User: The target is a bacterial DUF2089 family protein.

Target sequence: MIPLWLENLEEEEWEFIRKFILSSGSLKEMAGIYGVTYPTMRLRLDRLIEKIRLQEKEESDDYVLLIKRLALNDKLDFDTAKILIDNYRKEK

Starting minibinder sequence: NNDDDEEEEARVRALLRRIKRLFRAAMAELARLIREYEAAGGEERKSLAKKIEKAFGDVVFYADLFALEAARLPPGESWPDLLFSN

The two are predicted to dock like this:
């Protein structure tokens, strides 16, 4: 069930993501689950985000960025942008 | 032009709120699928894994849009704080 870019994550990092998703992104709830302070939980999330974004830079493409910027400027709807990006990535 | 800057910032923040709602909806759908996957077995897990991959892609898509739009805010605000705060 692991997406391709998540294959580089340790099992503990995946468990963190799973619990984060199941907690609806609540760092307060996550801090309770892990028995740590909110600032400690925030630091863990920041480190995980940085790791994921470094891996996504390998996928970065000027065309994908253009589609996202067009959607943000209301030139495309978000669903259309997803379709275009998905199809572009399949043809690569 | 301070009025134009304030109007633009208000537009950016309104769009960020909309993207955040879409992000939260995508997170909820992904959570639902993960729960189904953990309760399922056999061939059901195979189909659910594909749906989870797509749902996770939606979560990442809206998070990326949020981060891109948040770059238009004045310096000093962190997009993860804005997106993941309660």
């Amino acid at each position: 069930m692991i997406p391709l870019w998540l294959e580089n994550l340790e099992e503990e990092e995946w468990e963190f993501i799973r619990k984060f998703i199941l907690s609806s992104g609540s760092l307060k709830e996550m801090a309770g689950i892990y028995g740590v302070t909110y600032p400690t939980m925030r630091l863990r999330l920041d480190r995980l985000i940085e790791k994921i974004r470094l891996q996504e830079k390998e996928e970065s493409d000027d065309y994908v960025l253009l589609i996202k910027r067009l959607a943000l400027n209301d030139k495309l709807d978000f669903d259309t942008a997803k379709i275009l990006i998905d199809n572009y990535r399949k043809e690569k | 032009n301070n009025d134009d800057d304030e109007e633009e910032e208000a537009r950016v923040r309104a769009l960020l709120r909309r993207i955040k709602r879409l992000f939260r909806a995508a997170m909820a759908e992904l959570a639902r699928l993960i729960r189904e996957y953990e309760a399922a077995g056999g061939e059901e897990r195979k189909s659910l894994a594909k749906k989870i991959e797509k749902a996770f892609g939606d979560v990442v898509f809206y998070a990326d849009l949020f981060a891109l739009e948040a770059a238009r805010l004045p310096p000093g605000e962190s997009w993860p704080d804005l997106l993941f705060s309660n």

Expert: Every structure, gain, loss and neutral result described here is a computational estimate rather than a measurement.

User: What does R35Q+Y37S do in the binder's first helix?

Expert: It ranks worse, so the starting design remains the current lead. Binder Arg35 rests against target Leu22 and hydrogen-bonds to its backbone; the shorter Gln35 keeps the contact but loses the bond. Binder Tyr37 only grazes target Met1, and Ser37 has no stable partner. The missing hydrogen bond is a plausible cause, though the swaps cannot be judged separately.

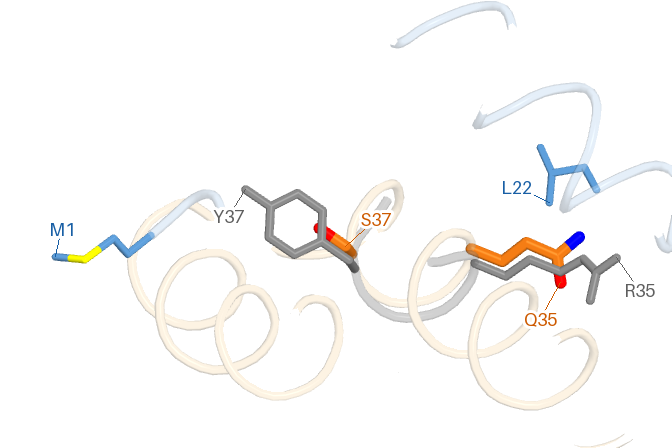
R35Q+Y37S is shown near target Met1 and Leu22, with old side chains in gray, new ones in orange and target residues in blue. In every panel, a dashed line is a polar contact in that particular model; only those that persist from model to model count as bonds in the text.

User: How about L15V+K54V, in the first and second helices?

Expert: Predicted affinity increases, and this design becomes the current lead. Binder Lys54 sits near target Lys82, so the neutral Val54 probably relieves repulsion, despite making no lasting contact itself. Binder Val15 only brushes target Leu72, where leucine packs against it. Elsewhere, binder Arg18 gains a salt bridge to target Asp74, while binder Phe61, Leu68 and Pro80 lose some packing. Either swap could supply the benefit.

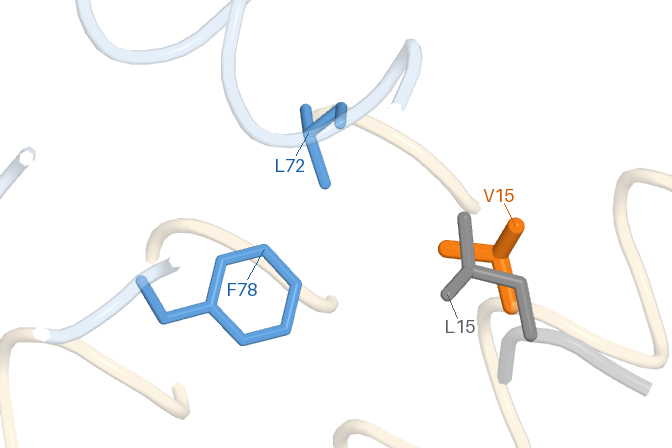
L15V is shown with target Leu72 and Phe78.

User: What happens with E38D+F56L?

Expert: The modelled interaction gets weaker, and the swaps are dropped. Binder Asp38 preserves the salt bridge that glutamate makes with target Arg18. In the second helix, binder Phe56 lies against target Trp5 and Ile17, whereas Leu56 meets Leu6 instead. Losing that aromatic fit may be the cost, although the shorter acid could also contribute.

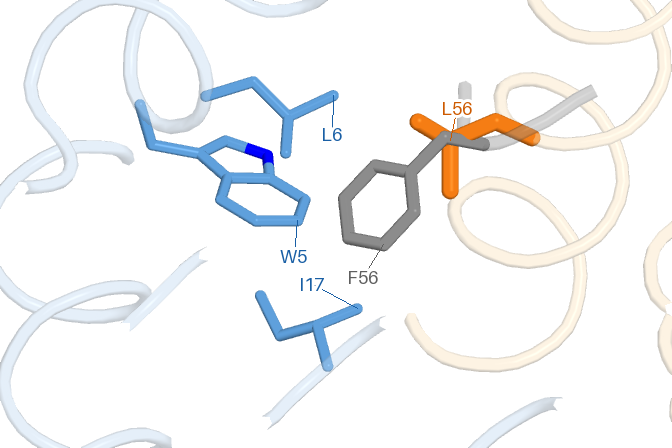
F56L appears beside target Trp5, Leu6 and Ile17.

User: And L68H+F84H?

Expert: This design ranks far worse than the current lead. Binder Leu68, in the second helix, normally contacts target Lys68, and binder Phe84, in the third, covers target Phe20, Leu45 and Ile49. With the histidines, the binder cannot be placed reliably, so its new contacts are unknown. Polar rings may be a poor match for these hydrophobic packing roles.

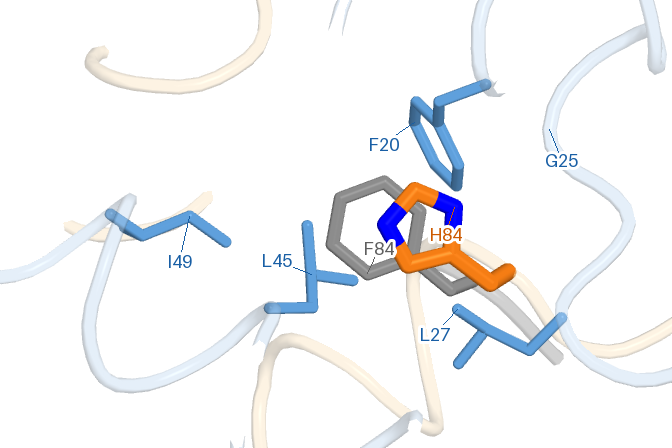
F84H is drawn among target Phe20, Leu45 and Ile49.

User: What comes of F56W+L65W, both in the second helix?

Expert: Predicted affinity decreases sharply, so neither is kept. Binder Trp56 retains target Trp5 and Ile17 and adds Ile52. Binder Trp65 retains target Lys68, Leu72 and Phe78 and adds Ala71 and Ala81. However, binder Tyr62 comes off target Phe78, and binder Leu68 off target Lys68. The bulky rings may disturb their neighbors' fit even as they touch more surface.

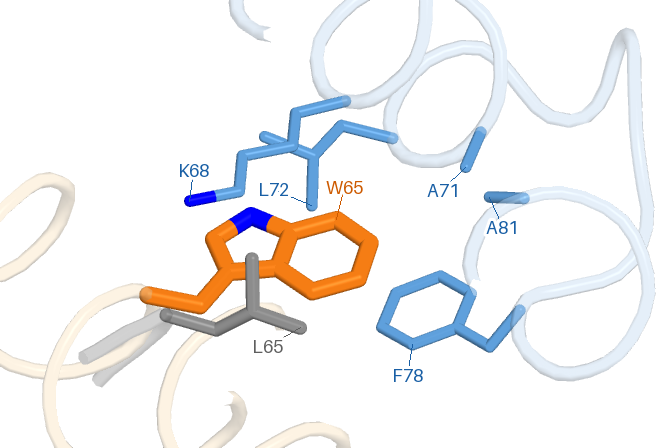
L65W is shown with target Lys68, Ala71, Leu72, Phe78 and Ala81.

User: How does F56V+D64F fare?

Expert: It is computed to be highly unfavorable, and the current lead stands. No trustworthy arrangement of the complex emerges, so only the old contacts offer clues. The swaps remove the binder's Phe56 ring from target Trp5 and Ile17, along with the charge that lets second-helix Asp64 pair with target Arg53 and Lys68. Either loss could be damaging.

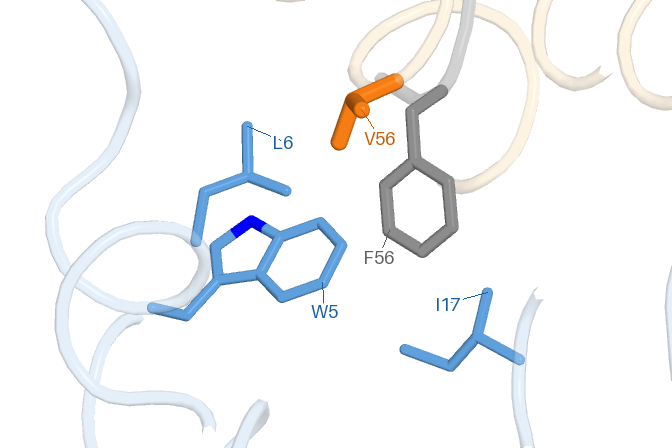
F56V is pictured near target Trp5, Leu6 and Ile17.

User: What about F56L+W79F?

Expert: The pair is predicted to diminish binding greatly and is set aside. Binder Leu56 again trades target Trp5 and Ile17 for Leu6. In the third helix, binder Trp79 spans target Ile49 and Arg53, but Phe79 reaches only Arg53. Binder Asp64 also loses its salt bridge to that arginine. Shrinking both side chains plausibly loosens the fit of both helices.

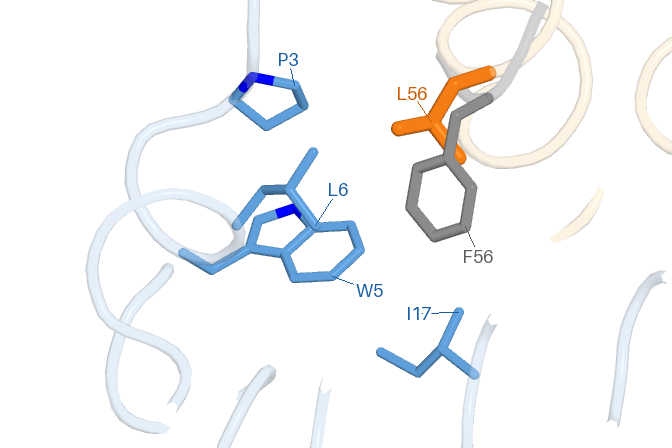
F56L is displayed with target Pro3, Trp5, Leu6 and Ile17.

User: What is the effect of I34L+R72K?

Expert: The modelled interaction gets much weaker than the current lead's. Binder Ile34, in the first helix, touches target Arg18, Ile21 and Leu22, while Leu34 misses Arg18. Second-helix Arg72 hydrogen-bonds to target Asn73, which Lys72 hardly reaches. The bridge from binder Asp64 to target Arg53 disappears too. Both swaps preserve chemical class, which suggests that shape or hydrogen-bond geometry matters here.

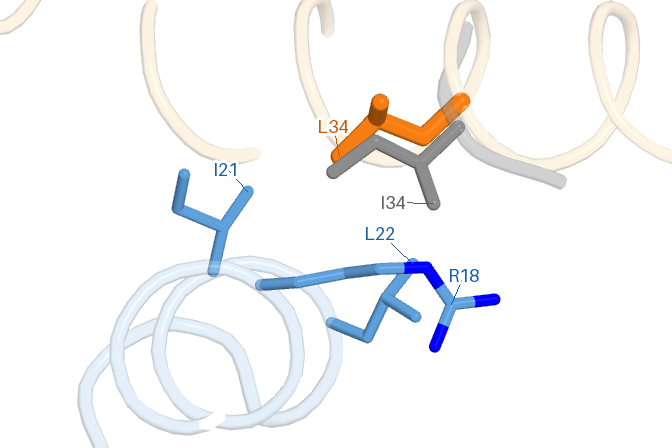
I34L appears with target Arg18, Ile21 and Leu22.

User: And I34L+P80D?

Expert: It ranks far worse, leaving the current lead in place. Binder Leu34 again loses target Arg18. In the third helix, Asp80 keeps proline's contact with target Arg42 and adds a salt bridge to it, but also lies near the negative target Asp46. Repulsion may offset the new pairing. Binder Arg72 loses its hydrogen bond to target Asn73 as well, so several causes are possible.

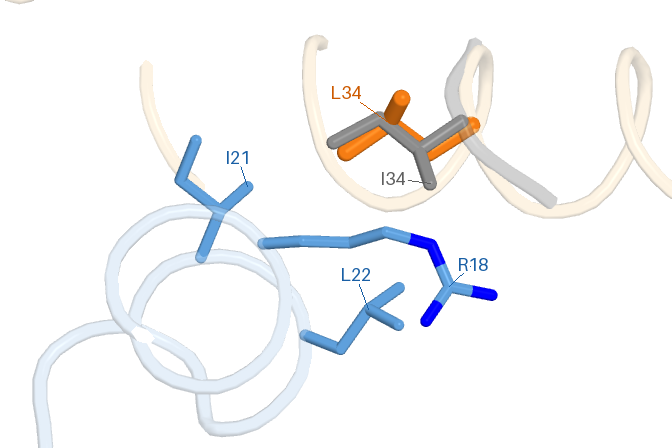
Target Arg18, Ile21 and Leu22 are drawn beside I34L.

User: What does V15I+A67Q give?

Expert: Predicted affinity decreases steeply, and the design is discarded. Binder Ile15, like valine, only skims target Leu72. Second-helix Ala67 scarcely meets target Arg53, whereas Gln67 lies against it and forms a hydrogen bond. Amid other packing changes, binder Ala31, Phe56 and Arg72 lose target Ile21, Ile17 and Asn73, respectively. These mixed changes do not clearly explain so large a drop.

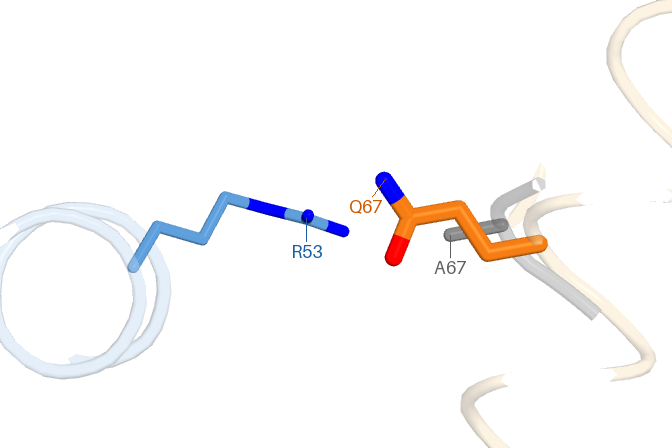
A67Q is shown next to target Arg53.

User: How does F84L do by itself?

Expert: It is predicted to boost binding and joins the current lead. Binder Leu84 keeps target Phe20 but gives up the ring's contacts with Leu45 and Ile49. Nearby, binder Ser78 gains a hydrogen bond to target Arg42 and binder Pro80 settles on target Ile49; binder Ile52 also meets target Trp5. A smaller, still hydrophobic side chain may let the third helix seat better.

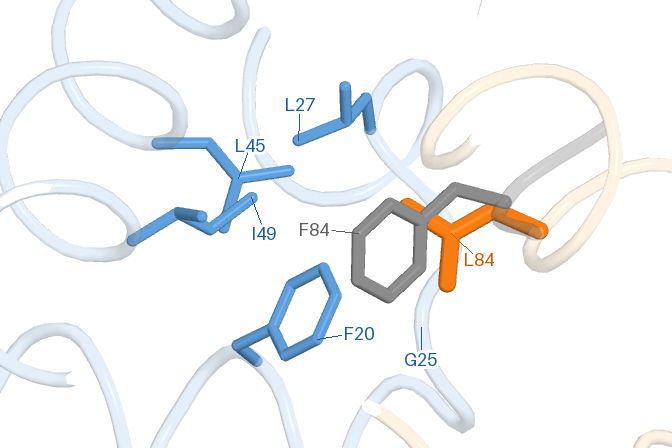
F84L is pictured with target Phe20, Leu45 and Ile49.

User: What follows from L30A+P80V?

Expert: The modelled interaction gets stronger, making this the current lead. First-helix Ala30 still touches target Ile21, as leucine does. Binder Val80 contacts target Arg42 as well as Ile49, proline's partner. Binder Met27, Phe56 and Val60 gain target Ser24, Ile21 and Trp5, respectively, while binder Ile52 and Glu53 leave Trp5. Trimming position 30 may make room for Phe56, but the credit belongs to the pair.

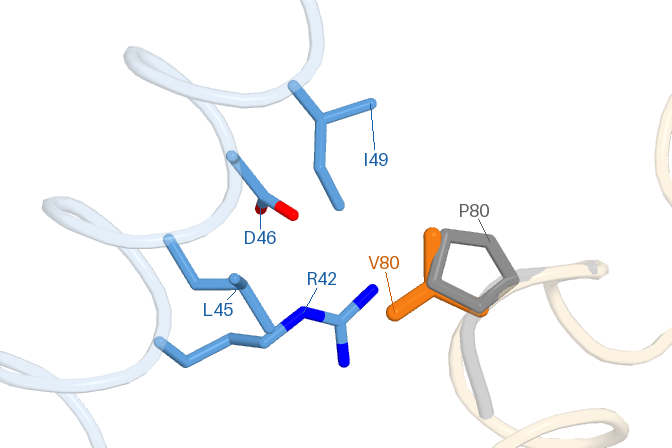
P80V is drawn with target Arg42, Leu45, Asp46 and Ile49.

User: What about F61W in the second helix?

Expert: It ranks about the same, so the current lead keeps Phe61. That residue leans on target Lys82, and Trp61 extends to Lys68, Ala81 and Ile85 too. Binder Tyr62 gains a hydrogen bond to target Asp79, while binder Val60 loses target Ile52. The site seems to have room for a larger ring without rewarding it.

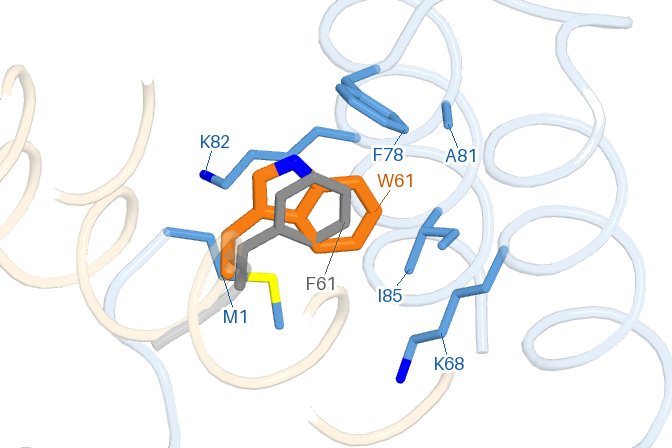
F61W appears among target Lys68, Ala81, Lys82 and Ile85.

User: And I34F?

Expert: Predicted affinity is essentially unchanged, and Ile34 stays. Binder Phe34 touches the same target residues, Arg18, Ile21 and Leu22. Spanning this whole patch may matter more than having a branched or aromatic side chain, which would also fit the leucine designs that miss Arg18.

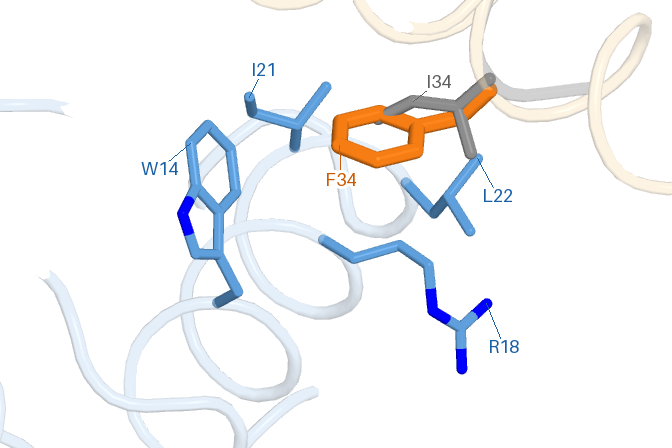
I34F is shown with target Trp14, Arg18, Ile21 and Leu22.

User: What happens with F56K+F61E?

Expert: The pair is computed to be very unfavorable and is not adopted. Binder Phe56 now nestles among target Trp5, Trp14, Ile17 and Ile21, of which Lys56 retains only Trp14. Binder Glu61 exchanges packing against target Lys82 for a salt bridge to Arg89. The binder shifts position, and its Tyr62 and Leu65 leave target Phe78. Putting charge into a hydrophobic pocket probably contributes.

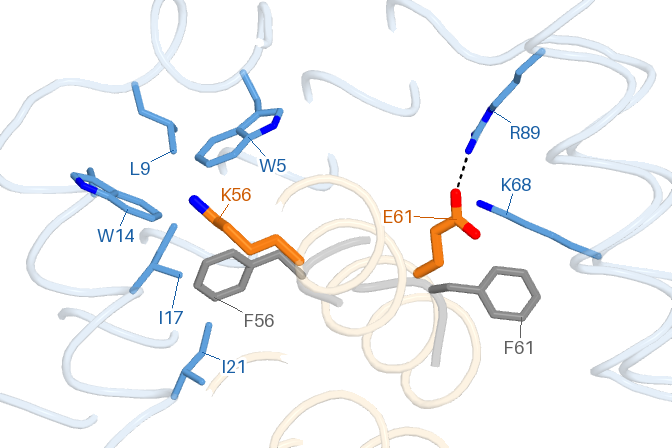
F56K+F61E is displayed with target Trp5, Trp14, Ile17, Ile21, Lys68 and Arg89.

User: How does M27L+I34E fare in the first helix?

Expert: It is predicted to diminish binding, so the current lead holds. Binder Leu27 keeps methionine's contacts with target Phe20 and Ile21 but loses Ser24. Binder Glu34 forms a salt bridge with target Arg18 while abandoning Ile21 and Leu22, and binder Phe56 loses target Trp5. The new charge pair apparently does not repay the lost packing.

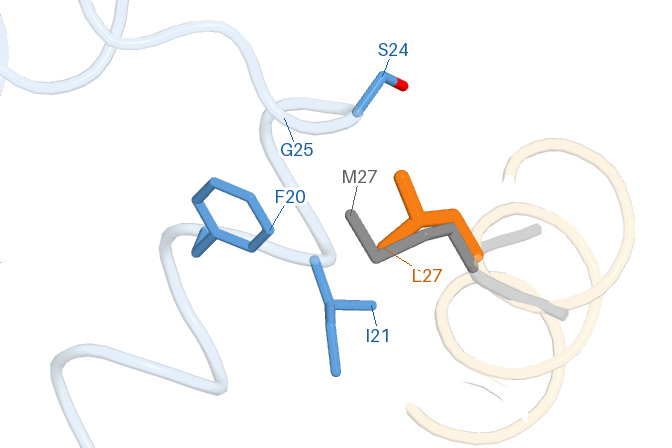
M27L is drawn near target Phe20, Ile21, Ser24 and Gly25.

User: What does I19V+E53M do?

Expert: It is computed to be neutral and is not carried forward. First-helix Val19 preserves isoleucine's contact with target Phe78. Second-helix Glu53 touches target Leu6, and Met53 adds Ile2 and Trp14. The contacts do not reveal why this wider hydrophobic coverage brings no gain.

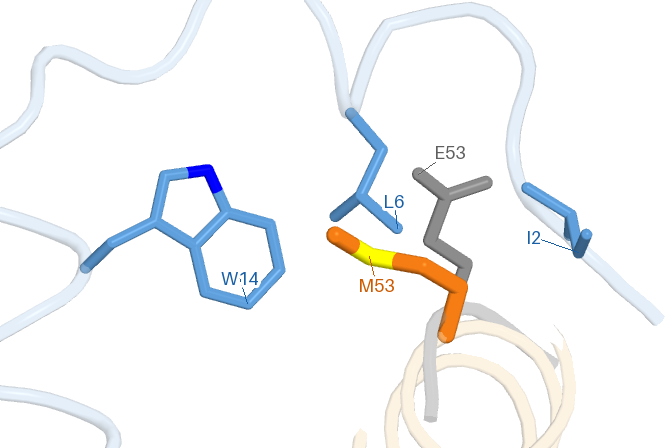
E53M appears beside target Ile2, Leu6 and Trp14.

User: Which design is best overall?

Expert: The one carrying L15V+L30A+K54V+P80V+F84L, which ranks far better than the start and has a confidently predicted interface.

Its sequence: NNDDDEEEEARVRAVLRRIKRLFRAAMAEAARLIREYEAAGGEERKSLAKKIEVAFGDVVFYADLFALEAARLPPGESWVDLLLSN

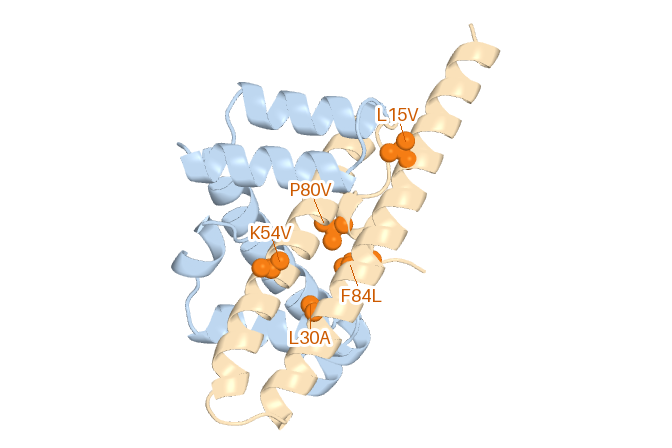
The whole final complex has the target in pale blue, the binder in pale orange and side chains that differ from the start as orange spheres.

User: What does this target want from a binder?

Expert: The predictions favor well-fitted hydrophobic side chains supported by complementary charges. Binder Phe56 fills the patch formed by target Trp5, Trp14, Ile17 and Ile21; every design replacing it ranks lower, though always with a second swap. Beside it, binder Met27 covers target Phe20 and Ile21, and position 34 suits isoleucine or phenylalanine. Binder Ile19, Leu22, Tyr62 and Leu65 gather around target Phe78. In the third helix, the favored combination is Trp79 and Val80 against target Ile49, with Leu84 against target Phe20.

The best design also pairs binder Glu38 with target Arg18, Asp58 with target Lys82, Asp64 with target Arg53 and Lys68, Asp81 with target Arg42, and its own Arg18 with target Asp74.

The predictions argue against polar or charged residues at the hydrophobic sites, and tentatively against like charges near target Lys82 or Asp46. They also caution against adding bulk or a new bond at the expense of existing packing, since touching more of the target does not reliably raise predicted affinity.